# Fitting a nanobody to a ribbon-helix-helix protein

The nanobody covers a mostly helical surface of its target, a ribbon-helix-helix domain-containing protein. Aromatic and aliphatic side chains lie there among charged and polar ones, and a short loop links two of the helices.

Target: MRGIDGNARHRQGVGSPRVDPFRRDFDMAQAGPVSRSVRLNGFATCLRLEVVYWRILERIAQANRCSVSAVLSYVDREVHLRHGGVRNFSGLVRVICVTWLQEARDVH

Starting nanobody: QLQLVESGGGLVQAGGSMRLSCAASGSTFGFPMGWHRQAPGKQRELVAAINIGGTDYDDSVKGRFTISRDNTKNTVYLQMNSLKVEDTAVYYCARSFLGFSPPRYWGQGTQVTVSS

All structures and outcomes here are computed predictions, and real binding may differ. Residues are numbered sequentially along each chain, without an antibody scheme, and belong to the nanobody unless marked as the target's.

All three binding loops, CDR1 to CDR3, touch the target at the start. Each design modifies the baseline, the highest-ranked sequence so far, and its replacements are carried forward only if it ranks higher.

## Design 1: glycine 30 to methionine, arginine 104 to tyrosine, tyrosine 105 to glutamate

This design ranks lower than the starting nanobody and cannot be placed reliably on the target. In the baseline, the Gly30 backbone hydrogen-bonds to target Tyr74, and Arg104 forms salt bridges with target Glu103 and Asp106. Removing a positive charge and adding a negative one beside this acidic patch may be costly.

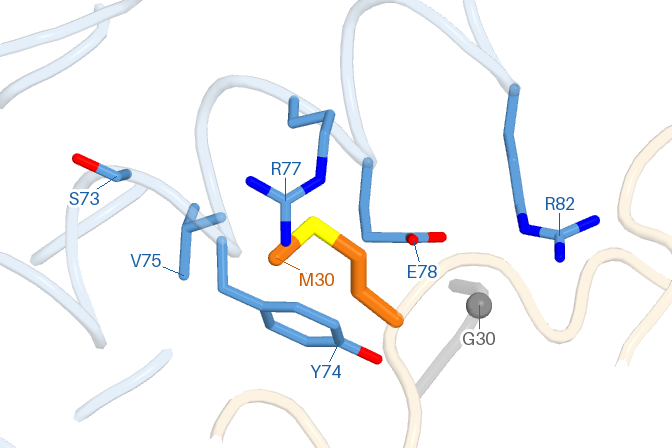
Glycine 30 to methionine, overlaid on the baseline pose near target Tyr74 and Glu78, with the old residue gray, the new orange and the target blue. Each close-up shows one of several predicted models, with close polar atoms joined by dashes; some don't hold up in repeat predictions, and the text doesn't count them.

## Design 2: phenylalanine 100 to serine

With serine, the nanobody ranks far higher and becomes the baseline. In CDR3, Phe100 rests against target Trp100 and Ala104, whereas Ser100 meets target Trp100 and Glu103. Asn51 and Asp56 gain packing against target Asn64 and Arg65, respectively, although Leu98 loses some packing and Gly30 its hydrogen bond. Removing the bulky ring probably lets the loops settle more comfortably.

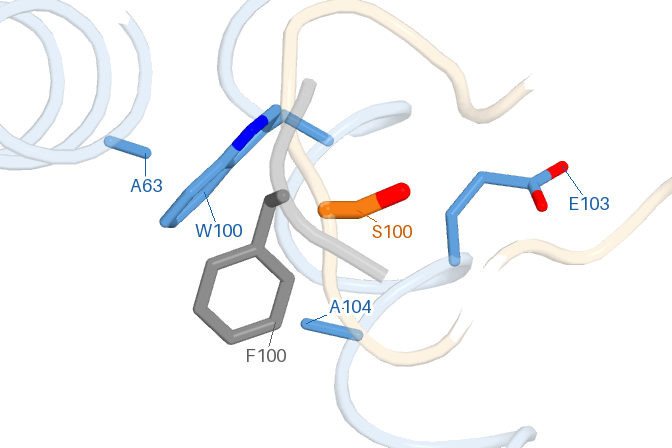
Phenylalanine 100 to serine, beside target Trp100, Glu103 and Ala104.

## Design 3: threonine 28 to isoleucine, leucine 98 to phenylalanine, glycine 99 to alanine

Predicted binding is weaker. Isoleucine, which has no hydroxyl, loses Thr28's contacts with target Arg82 and His83. Leu98 touches target Tyr74 and makes backbone hydrogen bonds to target Asn64 and Trp100, but Phe98 lies against target Ala63 in a shifted pose. Ala99 gains a backbone hydrogen bond to that alanine, while Asp56 loses its salt bridge to target Arg65.

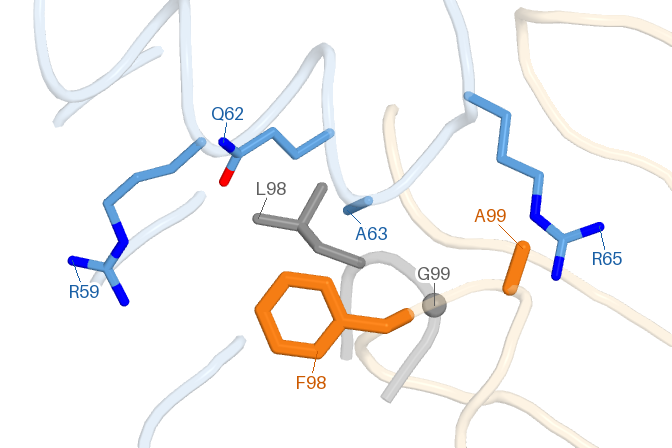
Leucine 98 to phenylalanine and glycine 99 to alanine near target Ala63 and Arg65, with the baseline overlaid on the new pose.

## Design 4: aspartate 56 to lysine, leucine 98 to phenylalanine, serine 100 to phenylalanine

This combination ranks far lower, and its pose is uncertain. Lysine puts a positive charge where Asp56 pairs with target Arg65, and two added rings may crowd CDR3.

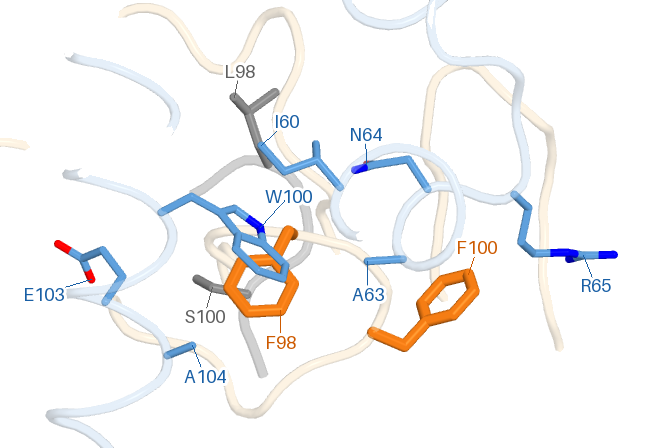
Leucine 98 and serine 100 to phenylalanine, overlaid on the baseline pose near target Asn64 and Trp100.

## Design 5: isoleucine 52 to threonine, leucine 98 to valine, serine 100 to isoleucine

The nanobody is predicted to bind far more weakly, and no dependable pose emerges. In the baseline, Ile52 of CDR2 nestles among target Asn64, Cys66, Ala70, Val71 and Tyr74. Smaller, polar threonine probably suits this largely nonpolar patch less well, though both CDR3 replacements may contribute.

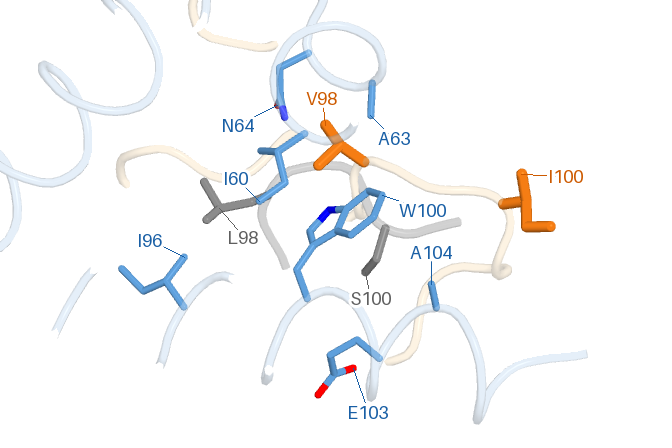
Leucine 98 to valine and serine 100 to isoleucine, overlaid on the baseline pose near target Asn64 and Trp100.

## Design 6: serine 100 to threonine

Threonine ranks lower than serine. It keeps the contacts with target Trp100 and Glu103 and adds target Ala104, but Asn51 and Asp56 lose the packing gained in design 2. Even one extra methyl group here seems to alter how CDR2 sits.

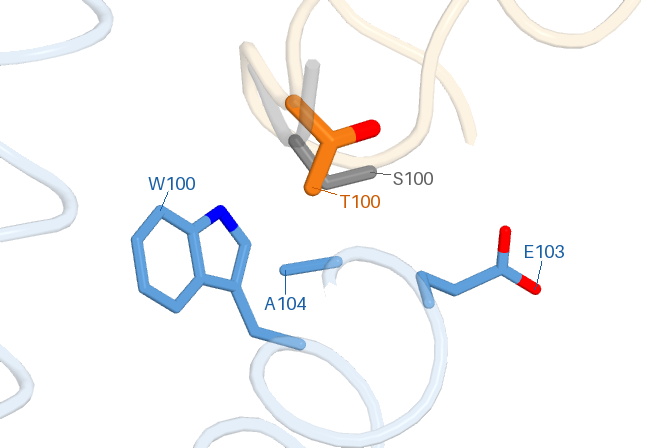
Serine 100 to threonine, beside target Trp100, Glu103 and Ala104.

## Design 7: proline 32 to serine, asparagine 51 to methionine, arginine 104 to lysine

This design ranks higher, and all three replacements enter the baseline. The longer Met51 reaches target Arg65 as well as Asn64. Lys104 keeps the salt bridge to target Glu103 but loses target Asp106, and residue 32 still only grazes target Asn64. Elsewhere, Thr28 and Phe29 gain contacts with target Arg82. Methionine's wider reach may help, but its effect is not isolated.

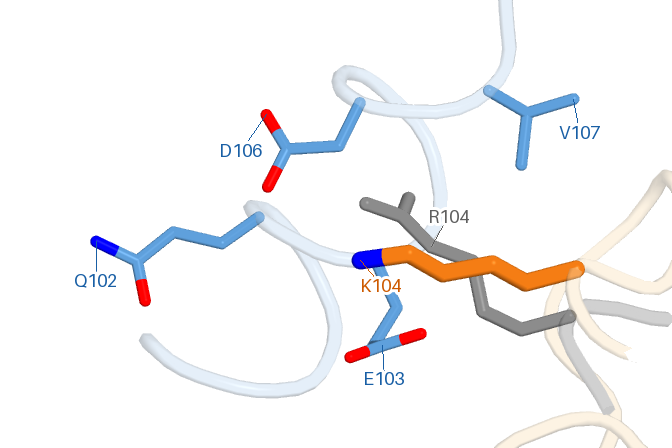
Arginine 104 to lysine, beside target Glu103 and Asp106.

## Design 8: phenylalanine 29 to tyrosine, glycine 30 to lysine, isoleucine 52 to leucine

Much weaker binding is predicted. In CDR1, Phe29 lies against target Glu78, Val79, Arg82 and Ile96, whereas Tyr29 holds no lasting contact, perhaps because its hydroxyl is hard to bury. Lys30 merely brushes the surface, and Leu52 loses isoleucine's contact with target Ala70.

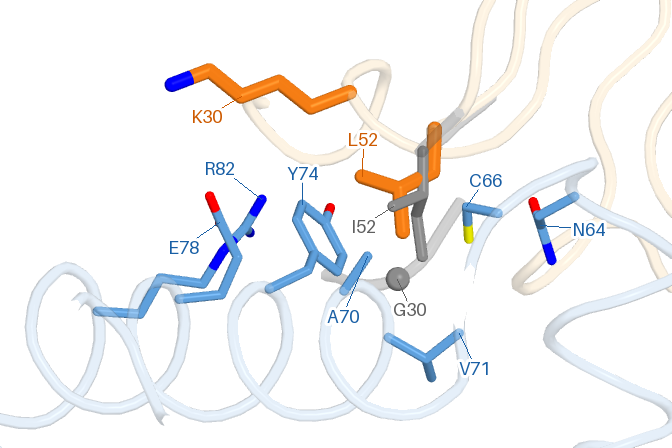
Isoleucine 52 to leucine and glycine 30 to lysine, near target Ala70, Tyr74 and Arg82.

## Design 9: methionine 51 to tyrosine, isoleucine 52 to asparagine, glycine 99 to glutamine

The result ranks far lower and has no trustworthy pose. Asparagine brings a polar amide to Ile52's hydrophobic site, while tyrosine and glutamine may be too bulky for the space around target Asn64.

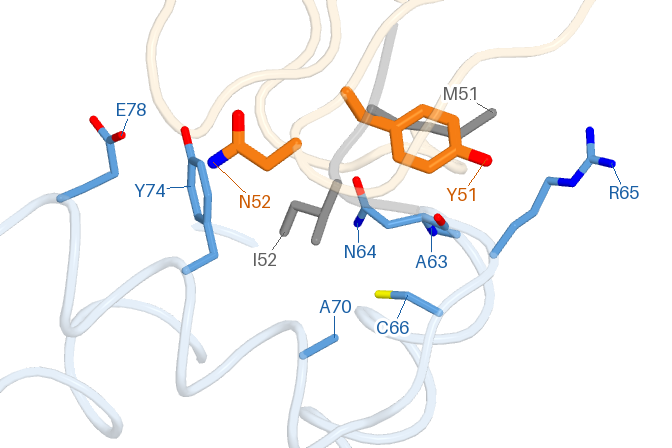
Isoleucine 52 to asparagine and methionine 51 to tyrosine, overlaid on the baseline pose near target Asn64, Arg65 and Tyr74.

## Design 10: phenylalanine 29 to tyrosine, phenylalanine 97 to glutamine, serine 101 to methionine

Predicted binding weakens greatly, leaving the pose unresolved. In the baseline, Phe97 covers target Ile96, Thr99, Trp100 and Glu103, while Ser101 makes little contact. Making both phenylalanine positions more polar plausibly sacrifices hydrophobic packing around target Ile96.

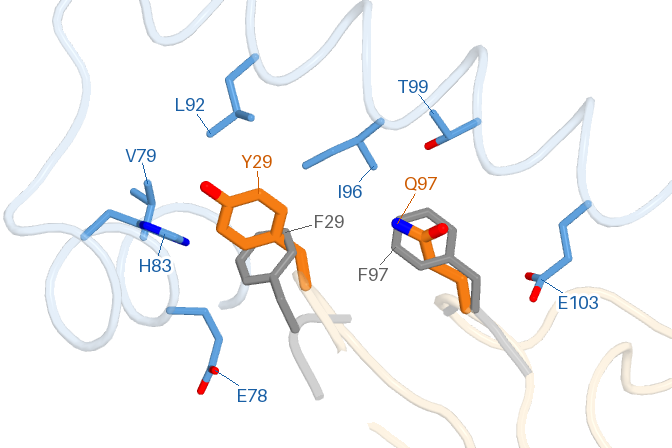
Phenylalanine 29 to tyrosine and phenylalanine 97 to glutamine, near target Val79, Ile96 and Thr99.

## Design 11: glycine 30 to tyrosine, phenylalanine 97 to methionine, leucine 98 to phenylalanine

These replacements lower the ranking. The pose shifts, and although Tyr30 makes a backbone hydrogen bond to target Tyr74, residues 97 and 98 lose their steady contacts, including those with target Trp100. Both remain hydrophobic, which suggests that shape also matters.

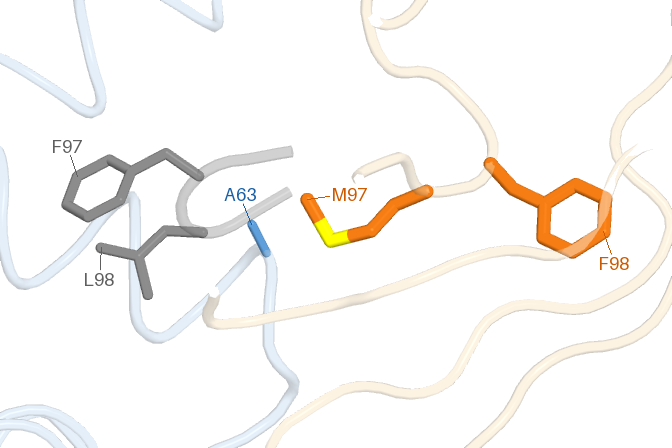
Leucine 98 to phenylalanine and phenylalanine 97 to methionine near target Ala63, with the baseline overlaid on the new pose.

## Design 12: aspartate 56 to lysine, serine 100 to phenylalanine, lysine 104 to arginine

This nanobody is expected to bind more weakly. Phe100 touches the same residues as serine, and Arg104 contacts target Glu103 and Asp106 without lysine's salt bridge. Lys56 places a like charge beside target Arg65, probably turning attraction into repulsion.

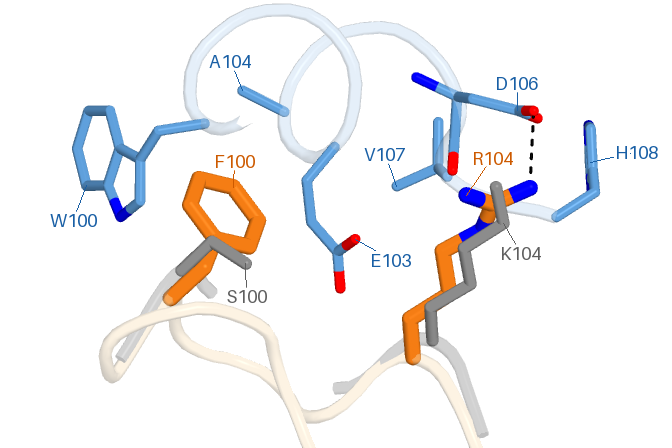
Serine 100 to phenylalanine and lysine 104 to arginine, near target Trp100, Glu103 and Asp106.

## Design 13: phenylalanine 29 to leucine, serine 32 to glycine, proline 102 to alanine

The design ranks far below the baseline. Leu29 only skims target Arg82, giving up the ring's broad contact. Gly32 makes no steady contact, and Ala102 touches target Val107 as proline does. Lost aromatic packing and more flexible loops could both contribute.

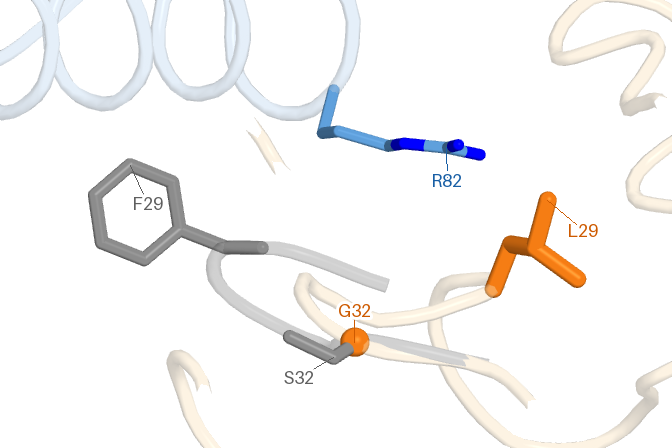
Phenylalanine 29 to leucine and serine 32 to glycine, with target Arg82 and the baseline overlaid on the new pose.

## Design 14: serine 32 to proline, threonine 55 to glutamine, proline 102 to glutamate

Tighter binding is predicted, making this the baseline. The replaced residues' contacts do not explain the gain: Pro32, like serine, scarcely reaches target Asn64, residue 55 stays out of steady contact, and Glu102 loses target Val107. Nearby in CDR1, Thr28 switches its hydrogen bond from target Arg82 to His83, and Phe29 trades target Arg82 for Tyr74.

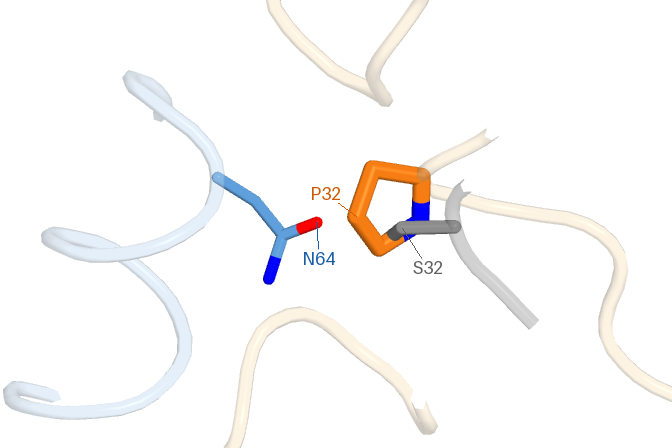
Serine 32 to proline, near target Asn64.

## Design 15: glycine 99 to valine

Valine ranks lower. Gly99 lightly touches target Ala63, Asn64 and Trp100, whereas Val99 leans on target Arg65. The pose shifts, separating Thr28 from target Arg82 and His83. Design 3 also shifts with alanine here, suggesting little room for a side chain.

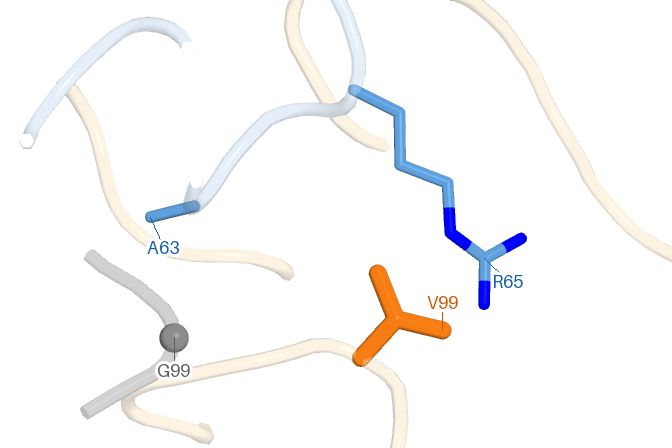
Glycine 99 to valine near target Ala63 and Arg65, with the baseline overlaid on the new pose.

## Design 16: aspartate 56 to lysine, serine 101 to glutamine, lysine 104 to arginine

This design is predicted to bind far more weakly. Arg104 preserves the salt bridge to target Glu103, and Gln101 finds no partner. Lys56 again faces target Arg65, a likely penalty, while Thr28, Asn71 and Tyr105 lose hydrogen bonds to the target.

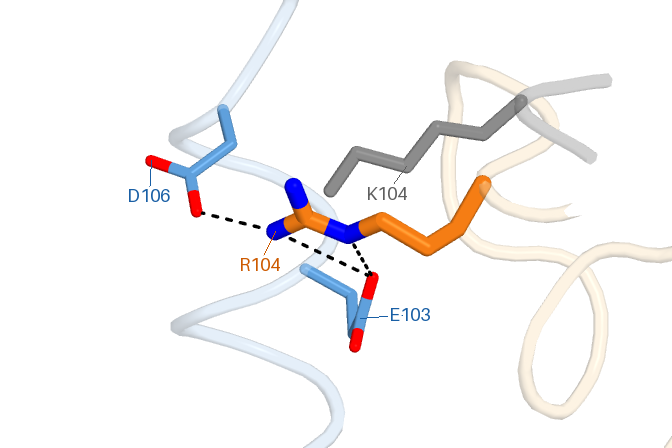
Lysine 104 to arginine, beside target Glu103 and Asp106.

## What the target wants from a binder

Design 14 is the best overall and ranks far higher than the start, from which it differs by Met51, Gln55, Ser100, Glu102 and Lys104.

Final nanobody: QLQLVESGGGLVQAGGSMRLSCAASGSTFGFPMGWHRQAPGKQRELVAAIMIGGQDYDDSVKGRFTISRDNTKNTVYLQMNSLKVEDTAVYYCARSFLGSSEPKYWGQGTQVTVSS

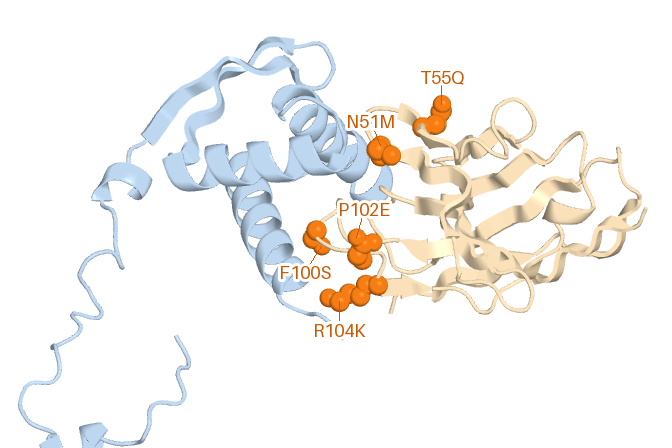
The final complex, with the target pale blue, the nanobody pale orange and side chains that differ from the start as orange spheres.

The predictions favor a hydrophobic center: phenylalanines at 29 and 97 around target Ile96, with Ile52 and Leu98 against target Tyr74. Around it, they favor complementary polar groups: Asp56 opposite target Arg65, framework Arg69 opposite target Glu78, a positive residue at 104 opposite target Glu103, and Thr28 beside target His83. Methionine at 51 is accommodated against target Asn64 and Arg65.

The clearest preference, supported by single replacements, is for small residues in CDR3: glycine at 99 and serine at 100. Evidence elsewhere comes from combined replacements and is less certain, but it argues against lysine at 56, polar residues at 52, phenylalanine at 98, and giving up either Phe29 or Phe97.